Student: The binder covers a patch of strands, loops and a short helix on ribosome maturation factor RimM from Alphaproteobacteria. How do edits to this 92-residue minibinder fare there?

Target: MKGPKMSIQRAKNDYDICVGVITSVNGVKGYVKIRSFTDNPKDLANFKKLFDESNKEYQINIITLKKDYIIAGIEGIASRNDAEKLRNTRLYIKRSELPSAGSNEFYHADLMGLDAKLKNGTNFGVVKGVVNFGAGDILEIYDLNSEKTIYYPFTKQFVPEINLDKRHILLEPLEEVLAASE

Starting binder: QTRAEMVADILSDDELMKKVLEQLEKIALKNRKKPQRLFVIFLNAFQEYAENPKKNDKVEKKLRKRLKRLGYSKESIEQVVEIMRNLAKLLD

This is the structural model for those sequences.
């Protein structure tokens, strides 16, 4: 295993984990696209309690399964108009629905859904995960506004703090990201 | 399926991206630079490039300027740009 050797303070409470976000409406039947932050997006349909920021619960069924998103039906949503009201809804589970921590599962589950922001409070989105293509870890951040993935070097230089109690990760500015946002 | 979704599918193809990043690793090492940094630069540039084909010249210019500032040779910079162009052809 080649995960980063940085200090990660373990959370003490059974906190909410953002596991996905409704990004668009698909079709006239009220299906939605849900971007998944889990390793296996089909898990979104198998959680015991999937809820939004208002604690409204959702029952979903998968129509189309892709590597990092699904097209899903939502119980009680049968029209495009109703589904449009759910755009940008963040979906959560309790941390306790995930397996007890092993080394790899601990880091992934604890990082998923964290707010990604600069020290000045600028929020870039939510942590999607960490990937390694053979030359070091790369942090994936999903920007909710642009619906793009932002890539960051997952190093102490560029990710100086991971705060699991406050559910955020602090970033140092990265020129190629700041220039793209202009 | 939108263009942004097609680009995300390319970036999610582990086998394809591994091959692309192996080429970038060789370029970074030839220039005595860290491959991870080049990977990050390339991934962010490619996403902008592929999603916004009207901006290709602008994205290529920004990528060249960034790599030049980091100390990459002109030959290596053009190799990176060519890798980006070839990867984007998958959207044609």
């Amino acid at each position: 295993m080649k995960g980063p050797k940085m200090s990660i303070q373990r959370a003490k409470n059974d906190y909410d984990i953002c596991v996905g976000v409704i990004t668009s409406v698909n079709g006239v039947k009220g299906y939605v696209k849900i971007r998944s932050f889990t390793d296996n997006p089909k898990d979104l349909a198998n959680f015991k309690k999937l809820f939004d920021e208002s604690n409204k619960e959702y029952q979903i069924n998968i129509i189309t399964l892709k590597k990092d998103y699904i097209i899903a039906g939502i119980e009680g949503i049968a029209s495009r108009n109703d589904a449009e009201k759910l755009r940008n809804t963040r979906l959560y589970i309790k941390r306790s629905e995930l397996p007890s921590a092993g080394s790899n599962e601990f880091y992934h589950a604890d990082l998923m859904g964290l707010d990604a922001k600069l020290k000045n409070g600028t929020n870039f989105g939510v942590v999607k995960g960490v990937v390694n293509f053979g030359a070091g870890d790369i942090l994936e951040i999903y920007d909710l506004n642009s619906e793009k993935t932002i890539y960051y070097p997952f190093t102490k230089q560029f990710v100086p703090e991971i705060n699991l109690d406050k559910r955020h990760i602090l970033l140092e500015p990265l020129e190629e990201v700041l220039a793209a946002s202009e | 399926q939108t263009r942004a979704e097609m680009v995300a599918d390319i970036l999610s193809d582990d086998e394809l991206m591994k091959k692309v990043l192996e080429q970038l690793e060789k370029i970074a090492l030839k220039n005595r630079k860290k491959p991870q940094r080049l990977f990050v630069i390339f991934l962010n540039a490619f996403q902008e490039y592929a999603e916004n084909p009207k901006k290709n010249d602008k994205v290529e210019k920004k990528l060249r300027k960034r790599l030049k500032r980091l100390g990459y040779s002109k030959e290596s910079i053009e190799q990176v740009v060519e890798i980006m162009r070839n990867l984007a052809k998958l959207l044609d």

Tutor: Every structure and binding outcome here is computed, not measured. The binder's third helix lies across target Ile138, Tyr151 and Pro153. Nearby are target Phe133, Lys148 and the acidic pair Glu175 and Glu176.

Student: What is expected of S12G/D14H? Binder Ser12 hydrogen-bonds through its backbone to target Lys67, while Asp14 has no steady partner.

Tutor: Likely improved binding, and this becomes the baseline. Gly12 only grazes Lys67, but His14 rests against target Phe133. Ring against ring may explain the gain, though neither edit appears alone.

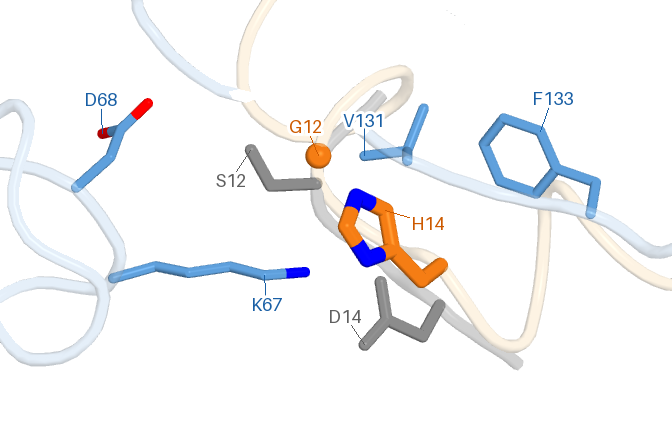
S12G/D14H near target Lys67 and Phe133, with old side chains gray, new ones orange and target residues blue. These views use one predicted model apiece and draw its polar contacts as dashes; the text follows the consensus of the predictions, so the two can differ.

Student: Does D13W/F39W reduce affinity? Binder Asp13 brushes target Lys67, and Phe39 lies against target Phe133, Ala135 and Ile138.

Tutor: Yes, predicted affinity falls sharply. Both tryptophans keep those partners, but the binder shifts, and its His14 and Met17 leave Phe133. Trp39 may be too bulky.

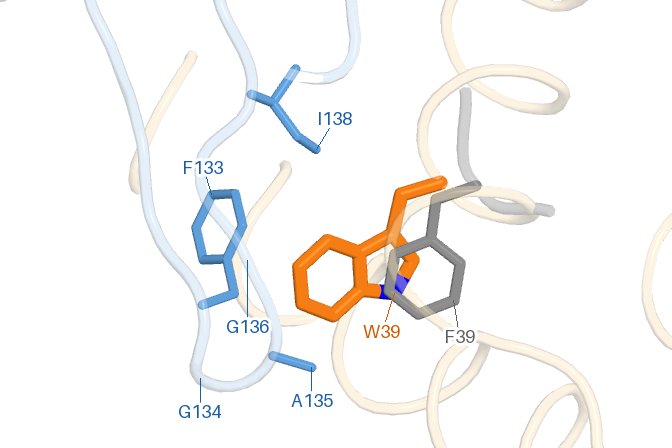
F39W beside target Phe133, Ala135 and Ile138.

Student: What impact does N44E/E51D have? Binder Asn44 hydrogen-bonds to target Tyr151's backbone, and Glu51 forms a salt bridge with target Lys148.

Tutor: Strongly negative, as modelled. No reliable pose emerges, so the new contacts are unknown. Glutamate cannot donate a hydrogen bond as asparagine can, which may matter against a strand's backbone.

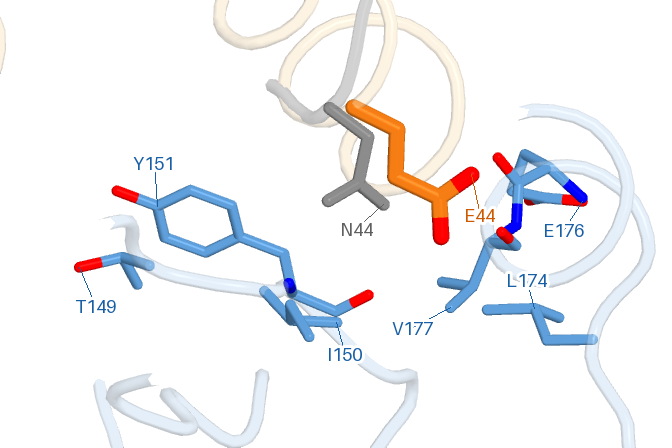
N44E overlaid on the baseline pose, near target Tyr151 and Glu176.

Student: Sum up E5Q/D13E/I41Y for me. Binder Glu5 has no steady contact, Asp13 grazes target Lys67, and Ile41 touches target Glu176.

Tutor: Greatly reduced binding is predicted. Gln5 makes only glancing contacts, Glu13 pairs with Lys67, and Tyr41 meets target Leu178. Binder Arg37 loses Glu176 and His14 loses target Phe133, perhaps because the larger tyrosine disturbs the fit.

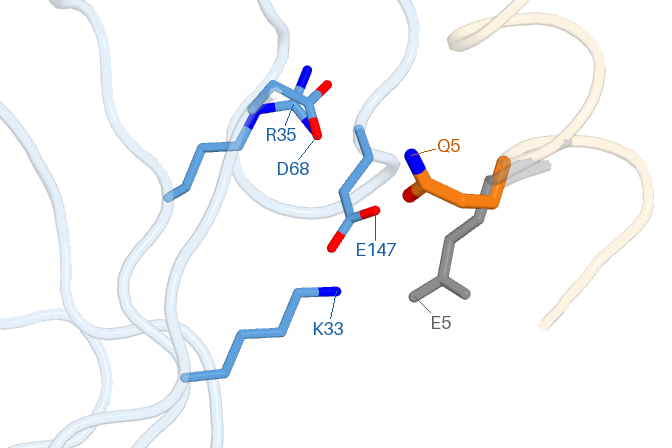
E5Q near target Lys33, Arg35, Asp68 and Glu147.

Student: Does I41R/L43Y/N44S strengthen, weaken or preserve binding? Binder Ile41 meets target Glu176, while Leu43 and Asn44 hold target Tyr151.

Tutor: It greatly weakens it, by this prediction. In a shifted pose, Arg41 reaches target Leu178 and Tyr43 touches target Ile138 and Tyr151. Ser44 holds nothing, and may be too short for the backbone hydrogen bond.

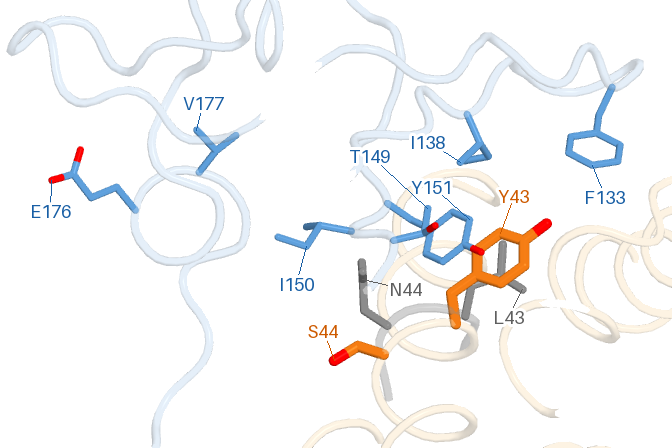
L43Y/N44S near target Ile138 and Tyr151.

Student: What is expected of E5Y/R66K? Binder Glu5 is unengaged, and Arg66 leans on target Glu176.

Tutor: Likely impaired binding relative to the baseline. Tyr5 finds target Tyr69 and Lys66 pairs with target Glu175, but binder Arg37 and Arg69 lose their salt bridges, plausibly a poor trade.

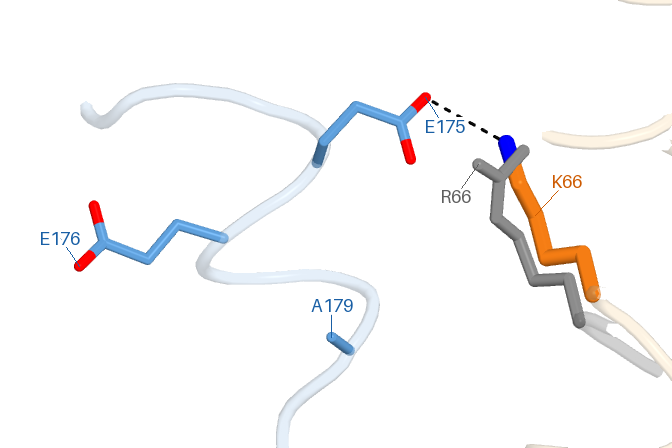
R66K beside target Glu175 and Glu176.

Student: Does F39M/R66V reduce affinity? Binder Phe39 covers target Phe133, Ala135 and Ile138, and Arg66 touches target Glu176.

Tutor: No, predicted affinity rises, making this the baseline. Met39 keeps Phe133 and Ile138, Val66 keeps Glu176, and binder Lys18 and Leu21 gain contacts along the Phe133 loop. Flexible methionine may let the second helix settle closer.

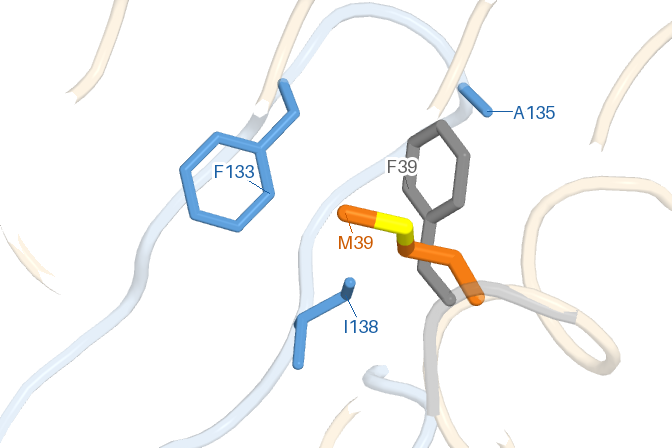
F39M beside target Phe133, Ala135 and Ile138.

Student: How does H14F/M17W/N44W affect binding? Binder His14 and Met17 touch target Phe133, and Asn44 bonds to target Tyr151.

Tutor: Very negatively, in the prediction, with no trustworthy pose to inspect. Three large rings may crowd the interface, and Asn44 is again missing.

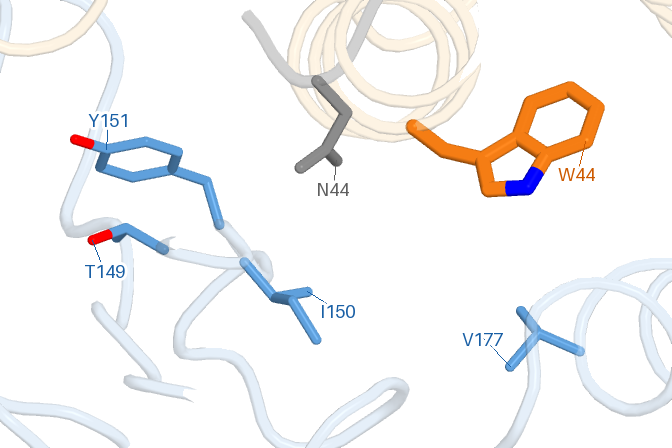
N44W overlaid on the baseline pose, near target Ile150 and Tyr151.

Student: What is the consequence of L21F/L43F? Binder Leu21 spans target Phe133, Gly134 and Ala135, and Leu43 meets target Tyr151.

Tutor: Much reduced binding, as computed. Phe43 adds Phe133, while binder Phe21 and Lys18 lose it. The new rings may compete for limited room.

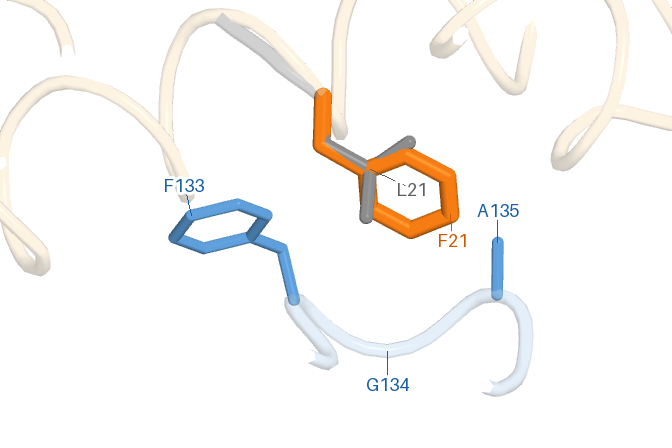
L21F beside target Phe133, Gly134 and Ala135.

Student: What is your estimate for H14E/R37E? Binder His14 touches target Phe133, while Arg37 touches target Phe158 and pairs with Glu176.

Tutor: Predicted binding weakens. Neither glutamate finds a steady partner, and binder Ile41 and Val66 lose Glu176. Repulsion between Glu37 and the acidic target helix is a plausible cause.

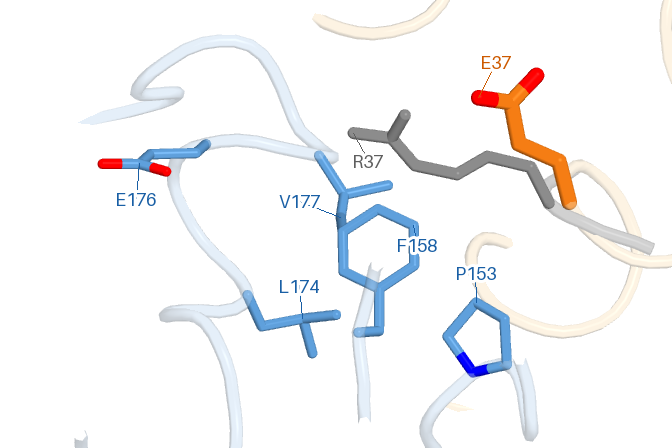
R37E near target Phe158 and Glu176.

Student: What is expected of K26P/R32G/V66R? Binder Lys26 and Arg32 have no lasting target contact, and Val66 touches target Glu176.

Tutor: Likely improved binding, giving a new baseline. Pro26 and Gly32 stay off the target, Arg66 lies against Glu176, and binder Leu43 gains target Ile138. Positive charge probably suits the acidic helix, though the other edits could act through the binder's shape.

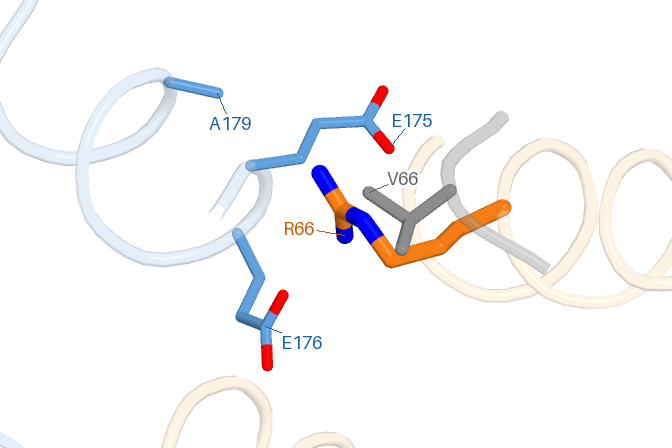
V66R beside target Glu175, Glu176 and Ala179.

Student: Does G12S/E51Q reduce affinity? Binder Gly12 skims target Lys67, and Glu51 pairs with target Lys148.

Tutor: No, predicted affinity holds steady, and the baseline stays. Ser12 hydrogen-bonds to Lys67, and Gln51 still touches Lys148. The salt bridge seems dispensable, unless Ser12 compensates.

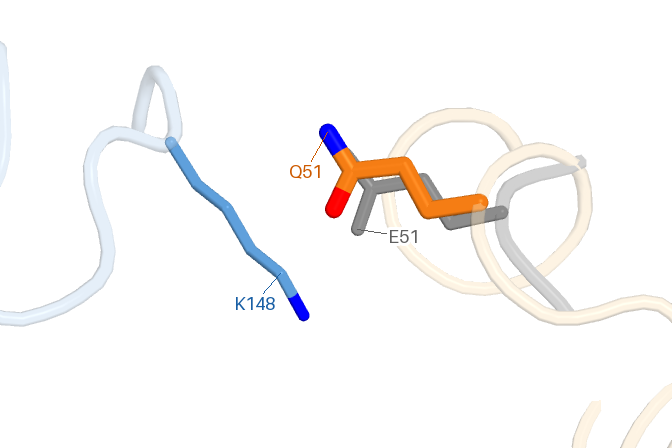
E51Q beside target Lys148.

Student: What impact does E5D/L43H have? Binder Glu5 now hydrogen-bonds to target Tyr69, and Leu43 sits against target Ile138 and Tyr151.

Tutor: Negative, as modelled. Asp5 pairs with target Lys33 and Arg35, but His43 keeps only Tyr151, the binder moves, and its Arg37 loses target Glu176. Polar histidine may suit this greasy patch poorly.

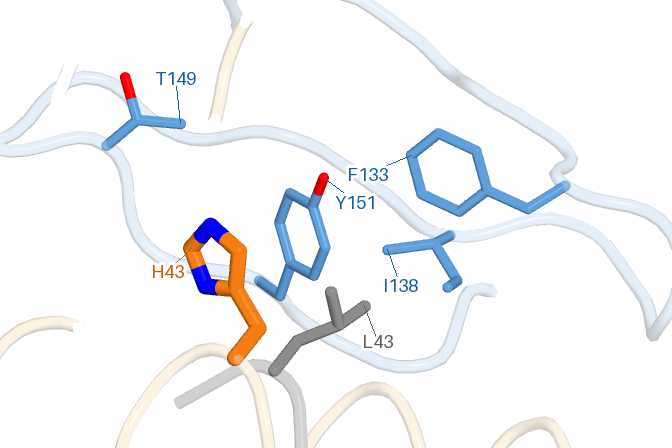
L43H near target Ile138 and Tyr151.

Student: Sum up H14D/L21Q/L43M. Binder His14 touches target Val131 and Phe133, Leu21 also touches Phe133, and Leu43 meets target Ile138 and Tyr151.

Tutor: Predicted binding is essentially unaltered, so the baseline stands. Asp14 nearly lets go, but Gln21 spreads along the Phe133 loop and Met43 touches Phe133 and Tyr151. Gains may offset losses.

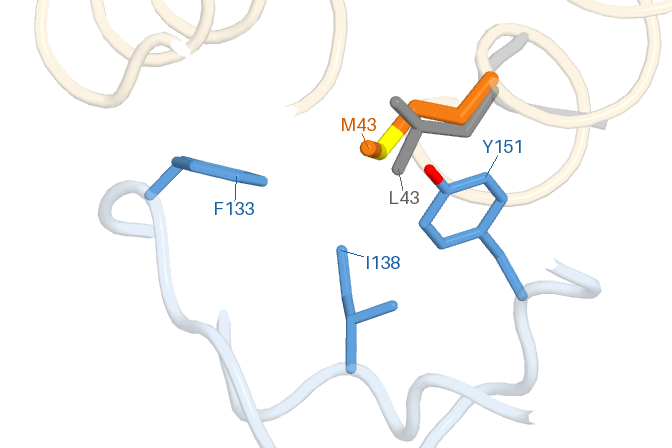
L43M among target Phe133, Ile138 and Tyr151.

Student: Does D9S/M17Q/K18L strengthen, weaken or preserve binding? Binder Asp9 grazes target Lys67, while Met17 and Lys18 rest on target Phe133.

Tutor: It weakens it greatly, by this prediction. Ser9 is unengaged, Gln17 keeps Phe133, and Leu18 hardly reaches it. Poorer nonpolar cover for that ring may be responsible.

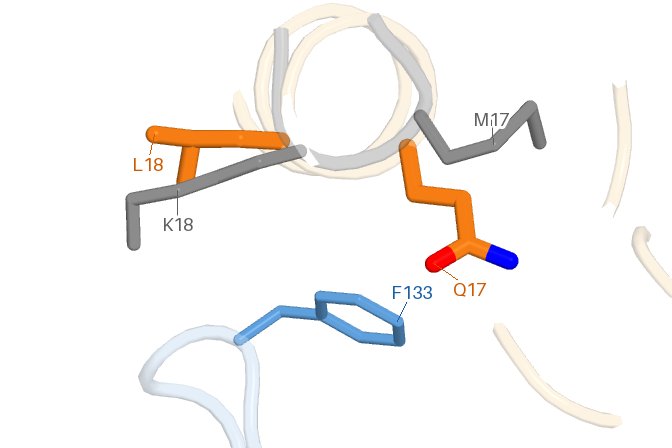
M17Q/K18L near target Phe133, with the old binder overlaid on the new pose.

Student: What is expected of L21P/L43F/E51S? Binder Leu21 touches target Phe133, Leu43 meets target Ile138 and Tyr151, and Glu51 pairs with target Lys148.

Tutor: Likely much impaired binding. Pro21 keeps Phe133, Phe43 trades Ile138 for Phe133, and Ser51 scarcely reaches Lys148. Binder His14 loses Phe133. Proline may distort the second helix, and Phe43 may crowd its neighbours.

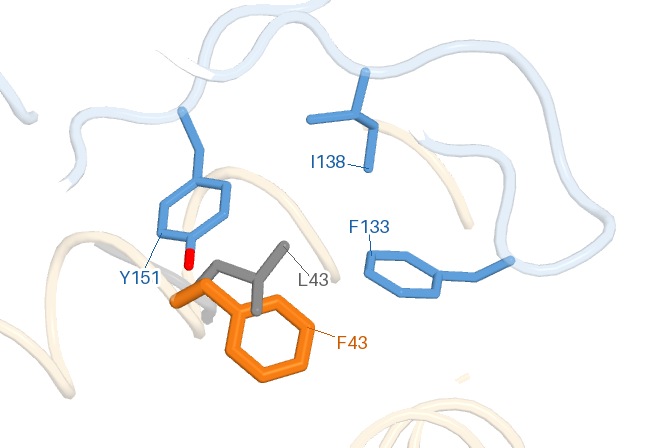
L43F among target Phe133, Ile138 and Tyr151.

Student: Does L11M/Q36R reduce affinity? Binder Leu11 brushes target Tyr151, while Gln36 touches target Ala135 and Pro153 and hydrogen-bonds to Asp137's backbone.

Tutor: No, predicted affinity is about level, and the baseline remains. Met11 settles on Tyr151, and Arg36 keeps the backbone bond while adding target Gly136 and Ile138. Binder Arg37 loses its salt bridge, perhaps cancelling those gains.

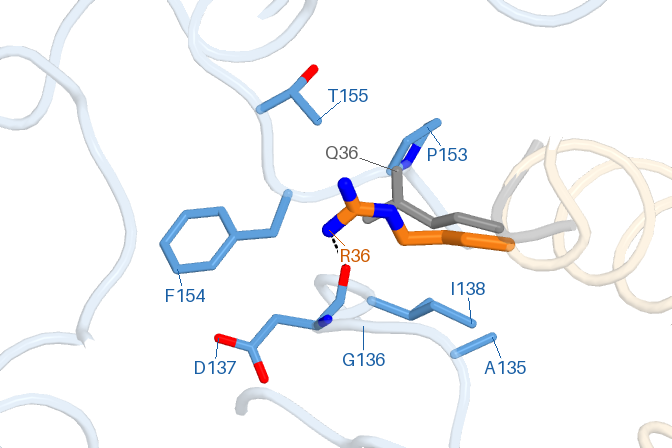
Q36R near target Ala135, Asp137, Ile138 and Pro153.

Student: Which design comes out best?

Tutor: The one carrying S12G/D14H/K26P/R32G/F39M, with Arg66 restored. It is predicted to bind far better than the start.

Its sequence: QTRAEMVADILGDHELMKKVLEQLEPIALKNGKKPQRLMVIFLNAFQEYAENPKKNDKVEKKLRKRLKRLGYSKESIEQVVEIMRNLAKLLD

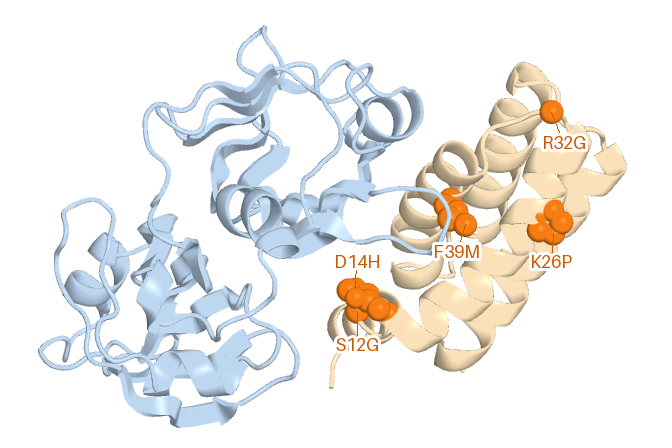
The final complex, target pale blue and binder pale orange, with side chains that differ from the start as orange spheres.

Student: So what does this target want from a binder?

Tutor: The edits come in groups, so each preference is an inference. On the binder's third helix, the predictions favor hydrogen bonds to the target's backbone from Asn44 and from glutamine or arginine at 36. They favor nonpolar, nonaromatic side chains over target Ala135, Ile138 and Tyr151: Met39, the unvaried Val40, and leucine or methionine at 43.

They also favor covering target Phe133 with binder His14, Met17, Lys18 and Leu21, with some latitude at 14 and 21, and facing target Glu175 and Glu176 with arginines at 37, 66 and 69. They disfavor designs that replace Asn44, or that put a ring at 43, tryptophan at 39, phenylalanine or proline at 21, or glutamate at 37.